Researcher: The starting design is an antibody Fv against a DUF465 domain-containing protein from Burkholderiales.

Target: MNMRRANLAFAPPPLDSNLHSLSRQLIELRIEHADLDATIDRLAEASPQDELLLRRLKKRRLALRDQITRVENMLDPREPA

Starting design: VH: EVQLVESGGGLVQPGGSLRLSCAASGFTLGPYFIHWVRQAPGKGLEWVASIDLHVDYTSYADSVKGRFTISADTSKNTAYLQMNSLRAEDTAVYYCARFSFDSLDYWGQGTLVTVSS VL: DIQMTQSPSSLSASVGDRVTITCRASQSISKWLAWYQQKPGKAPKLLIYSASSLQSGVPSRFSGSRSGTDFTLTISSLQPEDFATYYCQQSLKTRLTFGQGTKVEIK

Computed backbone of the complex, before any changes:
Amino acid sequence: MNMRRANLAFAPPPLDSNLHSLSRQLIELRIEHADLDATIDRLAEASPQDELLLRRLKKRRLALRDQITRVENMLDPREPA
Amino acid sequence: EVQLVESGGGLVQPGGSLRLSCAASGFTLGPYFIHWVRQAPGKGLEWVASIDLHVDYTSYADSVKGRFTISADTSKNTAYLQMNSLRAEDTAVYYCARFSFDSLDYWGQGTLVTVSS
Amino acid sequence: DIQMTQSPSSLSASVGDRVTITCRASQSISKWLAWYQQKPGKAPKLLIYSASSLQSGVPSRFSGSRSGTDFTLTISSLQPEDFATYYCQQSLKTRLTFGQGTKVEIK
Repeated sequence: MNMRRANLAFAPPPLDSNLHSLSRQLIELRIEHADLDATIDRLAEASPQDELLLRRLKKRRLALRDQITRVENMLDPREPA
Repeated sequence: EVQLVESGGGLVQPGGSLRLSCAASGFTLGPYFIHWVRQAPGKGLEWVASIDLHVDYTSYADSVKGRFTISADTSKNTAYLQMNSLRAEDTAVYYCARFSFDSLDYWGQGTLVTVSS
Repeated sequence: DIQMTQSPSSLSASVGDRVTITCRASQSISKWLAWYQQKPGKAPKLLIYSASSLQSGVPSRFSGSRSGTDFTLTISSLQPEDFATYYCQQSLKTRLTFGQGTKVEIK
């Protein structure tokens, strides 16, 4: 498994210390996740599939979901609306 | 305001090299496929190369494979196209464009590369 | 690679005309086709994605449709700012391919 150049795929962006910056970061992460979901669904329709690319994209989606959950917990830890 | 700005085009002799830059602003480049698309004078659009940094993916059109290298630098939020062994048929305006969801939603203004003796 | 065959290569029309441009894929691409508009000296601009979805900020006179591997861009009432070249593009595969373009000229 090749990591992104300089292992940037595993390094989350630096977290800002205030809630406004965290909220903005969460919006950006959710947009990235939606784009990634759409990309995986679209590329899975190809015949033949690019199976290596799809596997890497799915692994990235899992990591992104974990990152989103961590930021959500920082903003609203276990106290939904 | 998503923006992409290409630079680095110019006049070069056959066999020469150029490096194009695509500076992104208003979004983080790494999560998206970034494509280079070129257009020879008076001709249509031709896909050249693509990169997705987060999954270590690159691909190239057959006409440029082995001569061109696409790369990106997340610290500068910039993609690059290194063009070596240039030929007259590489003469074109080179665009970079962001692929989001299912289409190229933002394009740069283009940078002209002229390969001529 | 997936070939995109676009027709006509050019057409002449008057303001107010209904204009139809077609694009055929060499194999099934599902709905994964986009349409772009390009004016002289400018970068292409996205009009339609997913065969029929209108990009934000694009006038409603533009529409797209799909029948199998045949795709159509329609301009219901041509305006002066619509004289341009139009390209289709398949996005099912990351190796993108474009149609040859259709130049729409003033009659």

How does it sit?

Modeller: It lies across a largely helical surface. With each chain numbered sequentially, heavy CDR2 meets target L53, R56, L57 and R60, while heavy CDR1 and CDR3 gather around target E32 and D35. The light chain covers target R42, L43, E45 and A46. All structures and outcomes here are predictions, untested by experiment.

Researcher: With that as our template, what do heavy V55→D and light W32→K do?

Modeller: They give a large predicted loss. Heavy V55 rests against target R56 and L57, while light W32 covers target R42 and hydrogen-bonds to E45. The variant has no reliable pose, but its complementary charges probably cannot replace that packing.

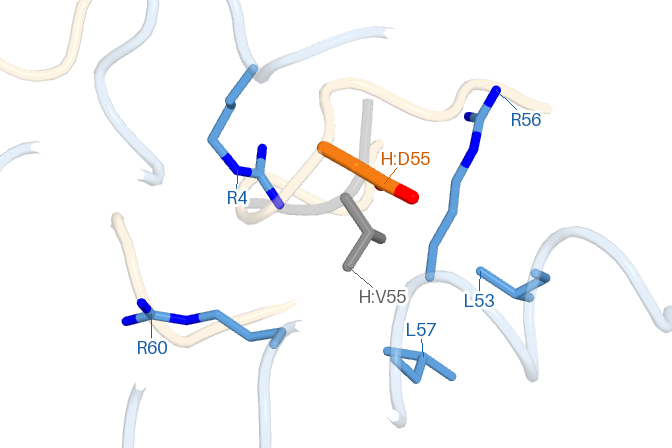
Heavy V55→D is overlaid on the earlier pose near target R56 and L57, with the old side chain gray, the new one orange and target residues blue. These views use one predicted model apiece and draw its polar contacts as dashes; some don't hold up in repeat predictions, and the text doesn't count them.

Researcher: What about heavy P31→Y with heavy D56→T?

Modeller: That scores far below the template. Heavy P31 touches target E32, and heavy D56 has a backbone hydrogen bond with target R56. The variant cannot be placed confidently, so the cause is unclear.

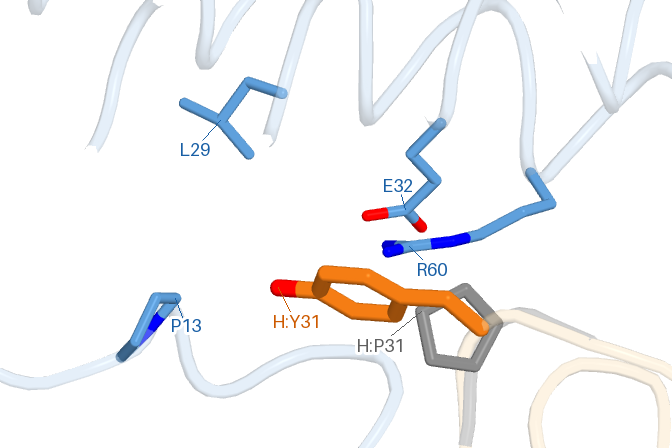
Heavy P31→Y is overlaid on the earlier pose near target E32 and R60.

Researcher: And heavy D56→G with light L92→S?

Modeller: The modelled interface deteriorates sharply, leaving no dependable pose. Serine may lose the leucine's packing against target E45 and A46, and glycine may loosen the loop beside target R56.

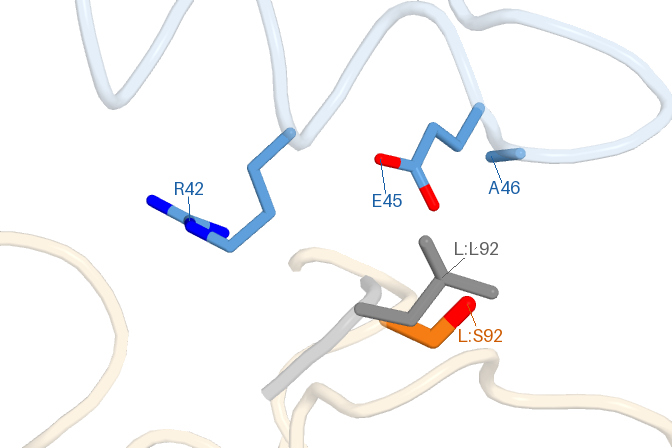
Light L92→S is superimposed on the earlier pose beside target E45 and A46.

Researcher: How do heavy P31→K and light S91→A fare?

Modeller: The variant is predicted to bind much worse. In the template, the proline meets target E32 and the serine has a backbone hydrogen bond with target R42. The new pose is too uncertain to show which change matters.

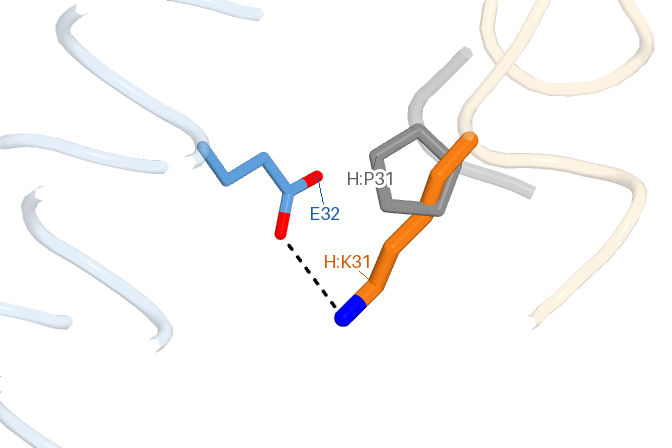
Heavy P31→K is shown beside target E32.

Researcher: What happens with heavy H54→F and heavy F99→V?

Modeller: The modelled interface improves, and this becomes the template. Heavy F54 still lies against target R60, without the histidine's hydrogen bond. The smaller heavy V99 largely withdraws from target R42, which heavy D102 now contacts. Heavy F33 gains target T39, while heavy S100 loses its hydrogen bond to target D35. An aromatic face against one arginine and an acid near the other may help, but neither substitution is isolated.

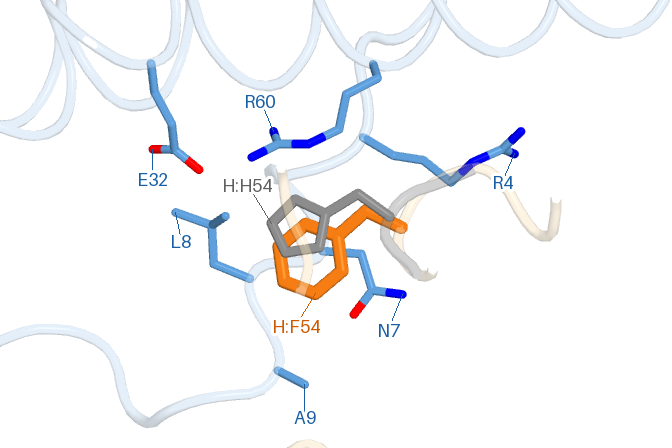
Heavy H54→F is shown with target L8, E32 and R60.

Researcher: From there, what about heavy Y57→E and heavy D102→F?

Modeller: The predicted loss is large, with no trustworthy pose. Glutamate plausibly suits the nonpolar target L53 less than tyrosine does, and phenylalanine may crowd target R42 where the aspartate fits.

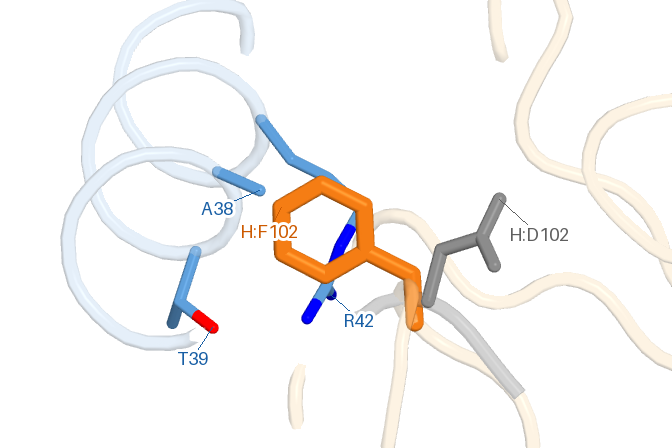
Heavy D102→F is overlaid on the earlier pose near target A38, T39 and R42.

Researcher: And light S91→D with light K93→M?

Modeller: The modelled interaction gets much weaker. Light S91 has the backbone hydrogen bond with target R42, and light K93 lies against target A46. No clear pose emerges, so placing an acid near that arginine is evidently no guarantee of a salt bridge.

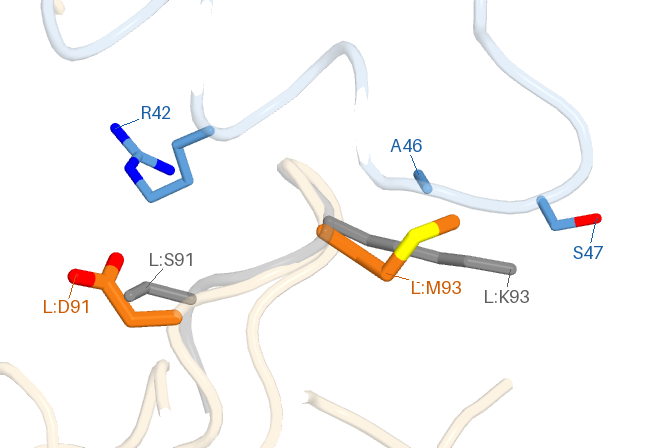
Light S91→D and K93→M are laid onto the earlier pose near target R42, A46 and S47.

Researcher: What do heavy Y32→N and heavy F54→Y give?

Modeller: They score far below the template. Heavy N32 scarcely reaches target D35, where the tyrosine packs, while heavy Y54 keeps target R60 and adds L8. The pose shifts: heavy D52 forms a salt bridge with target R60, but heavy F33 loses target T39 and heavy F101 loses target A38. The lost helix packing seems to outweigh the additions.

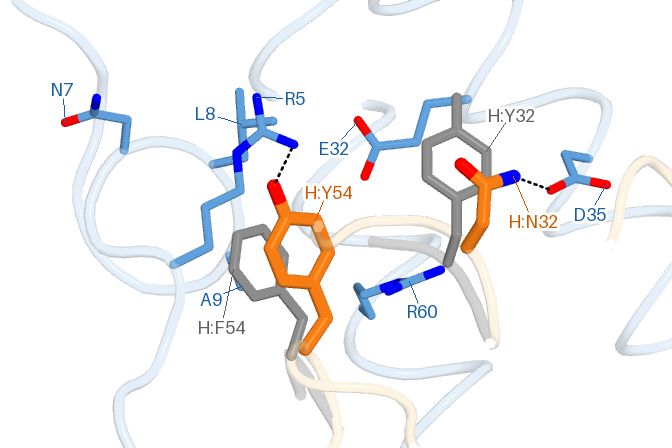
Heavy Y32→N and F54→Y are shown with target L8, D35 and R60.

Researcher: How about heavy D52→Y with heavy S100→Y?

Modeller: This is predicted to bind better, and both carry forward. The old side chains only graze the target. Heavy Y52 now lies against target L57, and heavy Y100 meets target R4, I31 and D35, hydrogen-bonding to the backbone of M3 and R4. Heavy F33 also gains target L43. The larger rings probably fill unused space beside nonpolar residues.

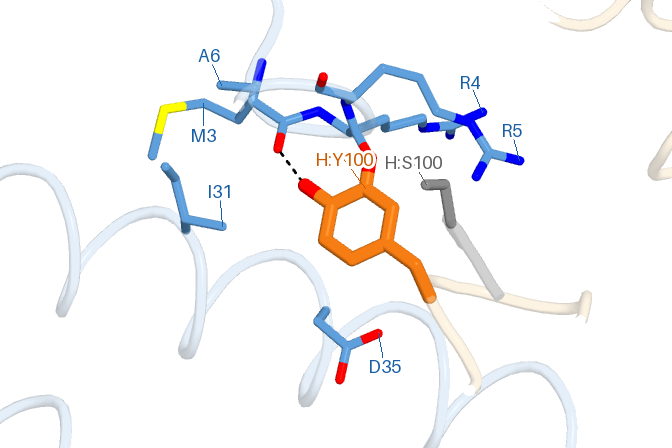
Heavy S100→Y is shown with target M3, R4, I31 and D35.

Researcher: Then heavy V99→I and heavy Y100→L?

Modeller: The prediction is essentially unchanged, so the template stays. Heavy position 99 remains marginal. Heavy L100 keeps only target D35, suggesting that the tyrosine's bonds near the target's N-terminus are dispensable.

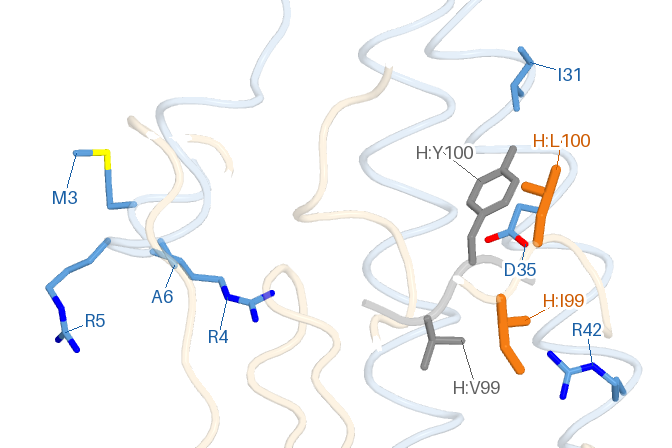
Heavy V99→I and Y100→L are shown with target R4, I31, D35 and R42.

Researcher: What comes of heavy P31→G and heavy D102→G?

Modeller: A predicted gain, and both glycines join the template. They largely give up contact with target E32 and R42, respectively. The pose shifts, and heavy Y32 gains a hydrogen bond to the backbone of target E32, while heavy F101 loses its backbone bond with target R42. Glycine's flexibility may let the loops settle more comfortably.

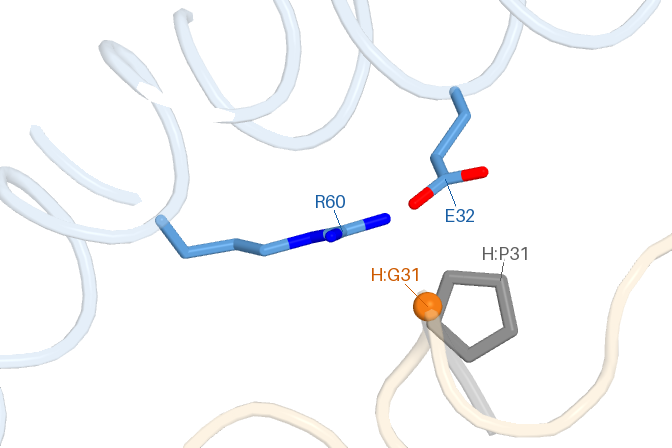
Heavy P31→G is shown near target E32 and R60.

Researcher: And heavy F101→L with light L92→I?

Modeller: That scores level with the template and is not kept. Heavy L101 loses the ring's packing against target A34, D35 and A38 but retains the backbone hydrogen bond with D35, which may matter more. Light I92 covers target E45 and A46 as leucine does.

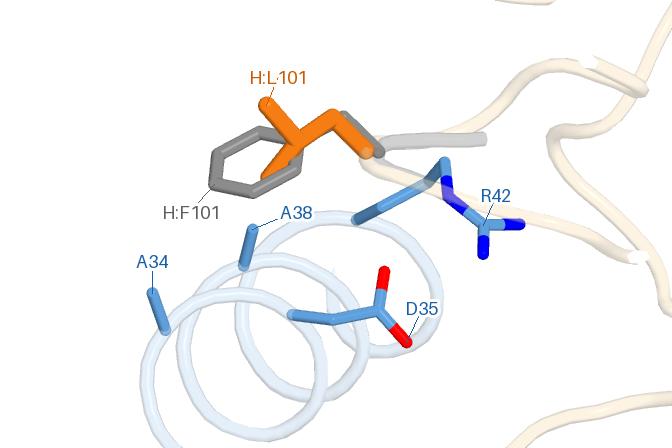
Heavy F101→L is shown with target A34, D35 and A38.

Researcher: How does the trial with heavy F33→I and light L92→H go?

Modeller: The modelled interface deteriorates greatly. Heavy F33 spans target T39, L43 and L53, whereas isoleucine hardly reaches the surface. Heavy Y32 loses its bond to target E32 and its packing on D35, and heavy Y52 loses target L57. New contacts from heavy F54 to target L36 and L57, and light K93 to the target S47 backbone, do not compensate. Light H92 keeps the leucine's partners, so the missing ring is the likelier cause.

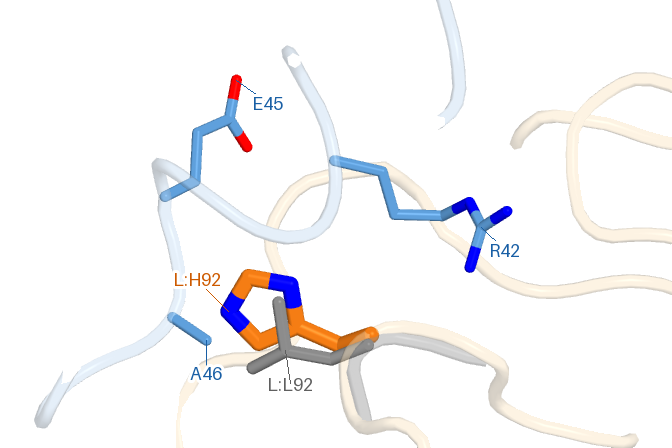
Light L92→H is shown with target R42, E45 and A46.

Researcher: What about heavy G31→H and heavy Y100→R?

Modeller: The modelled interaction gets weaker. Heavy H31 gains hydrogen bonds to target E32 and R60, but heavy Y32 loses its bond to the target E32 backbone. Heavy R100 keeps target D35 and loses I31. The new polar contacts may come at the expense of the existing fit.

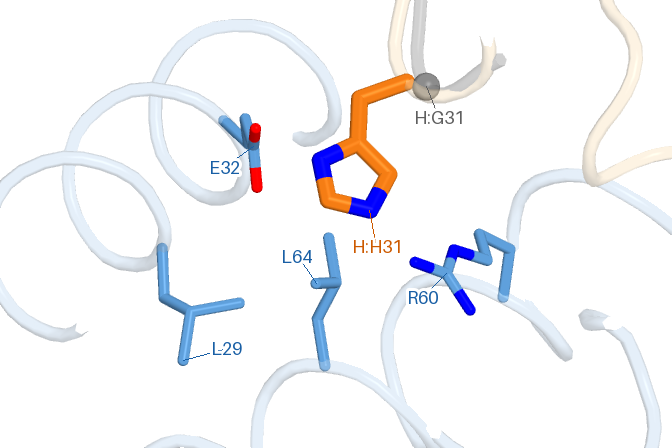
Heavy G31→H is shown near target E32 and R60, with the old binder laid onto the new pose.

Researcher: And heavy D56→N with heavy Y57→A?

Modeller: Predicted binding is about the same, and the template stands. Heavy N56 preserves the backbone hydrogen bond with target R56. Heavy A57 mostly loses target L53, while heavy Y52 picks up target L36, perhaps compensating.

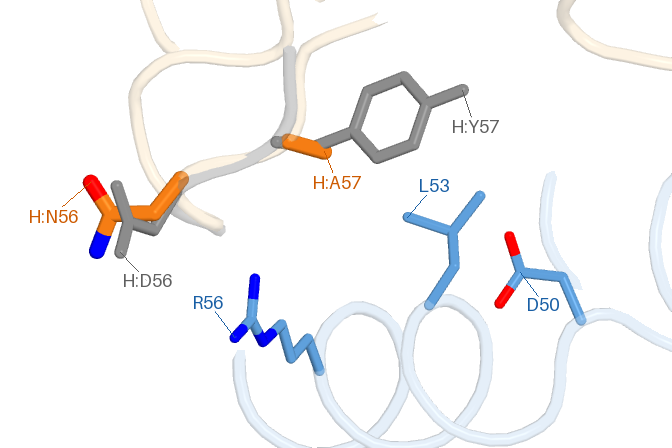
Heavy D56→N and Y57→A are shown with target D50, L53 and R56.

Researcher: What if heavy D56→N comes with heavy Y52→R?

Modeller: The pair scores alongside the template and is not adopted. The backbone bond with target R56 persists, and heavy R52 lies against target L57 as tyrosine does. Arginine's long hydrocarbon stem probably stands in for the ring.

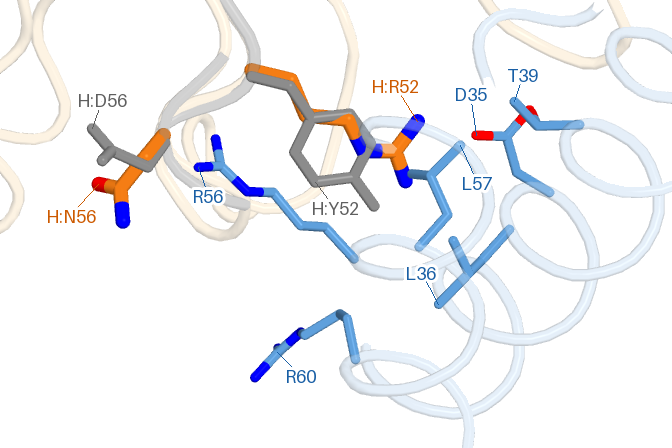
Heavy Y52→R and D56→N are shown with target R56, L57 and R60.

Researcher: What do heavy Y32→I and heavy Y100→A do?

Modeller: They bring a predicted loss. Both new side chains merely brush target D35. Heavy position 32 gives up target E32, including the hydrogen bond, and heavy position 100 gives up target I31, probably leaving this helix too thinly covered.

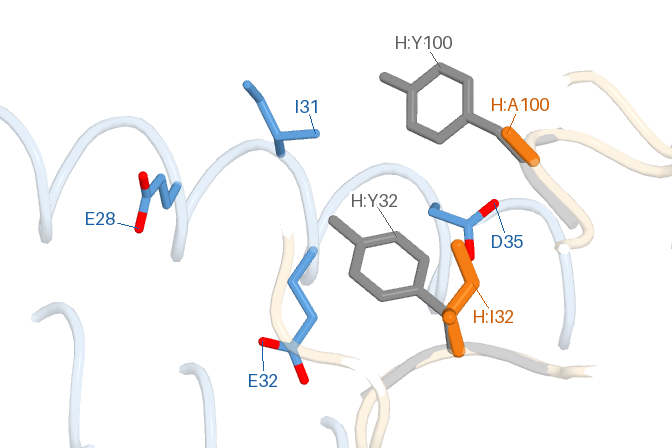
Heavy Y32→I and Y100→A are shown with target I31, E32 and D35.

Researcher: And heavy Y32→L with heavy Y57→I?

Modeller: That is predicted to bind worse. Heavy L32 keeps target D35 but loses E32. Heavy I57 holds target L53 and adds L57, and heavy Y52 gains target L36 and a hydrogen bond to E32. However, heavy F33 comes away from target T39, L43 and L53, which may contribute to the loss.

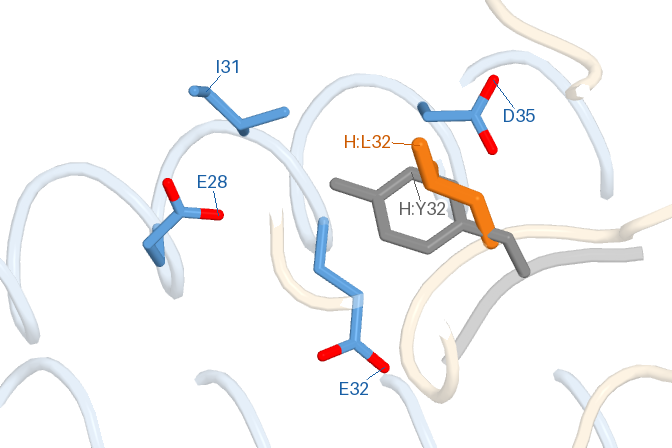
Heavy Y32→L is shown with target I31, E32 and D35.

Researcher: Which design comes out best overall?

Modeller: The one carrying heavy P31→G, D52→Y, H54→F, F99→V, S100→Y and D102→G, with the light chain unchanged. It scores far above the start, and its interface is predicted with confidence.

Final design: VH: EVQLVESGGGLVQPGGSLRLSCAASGFTLGGYFIHWVRQAPGKGLEWVASIYLFVDYTSYADSVKGRFTISADTSKNTAYLQMNSLRAEDTAVYYCARVYFGSLDYWGQGTLVTVSS VL: DIQMTQSPSSLSASVGDRVTITCRASQSISKWLAWYQQKPGKAPKLLIYSASSLQSGVPSRFSGSRSGTDFTLTISSLQPEDFATYYCQQSLKTRLTFGQGTKVEIK

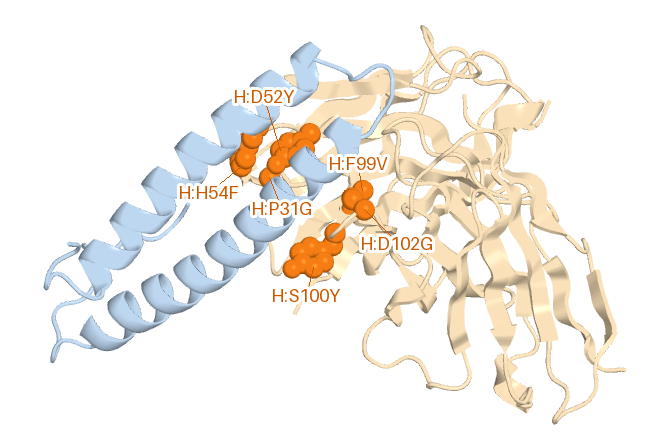
The final complex shows the target in pale blue and the binder in pale orange, with substituted side chains as orange spheres.

Researcher: So what does this target want from a binder?

Modeller: The substitutions come in pairs, so individual preferences are inferences. The predictions favor aromatic rings in heavy CDR1: Y32 against target E32 and D35, and F33 across target T39, L43 and L53. They also favor heavy F54 against target R60, nonpolar heavy V55 by target R56 and L57, and a long side chain, tyrosine or arginine, at heavy 52. Tyrosine or leucine suits heavy 100, with valine or isoleucine at heavy 99 and glycines at heavy 31 and 102.

Heavy 56 and 101 tolerate some substitutions that preserve their backbone bonds with target R56 and D35. On the light chain, the favored designs keep W32 and S91 at target R42, and a branched nonpolar residue at 92 over target E45 and A46. The predictions argue against putting charges at heavy 55 or 57 or light 32 or 91, and against trading the heavy CDR1 rings' packing for extra polar contacts.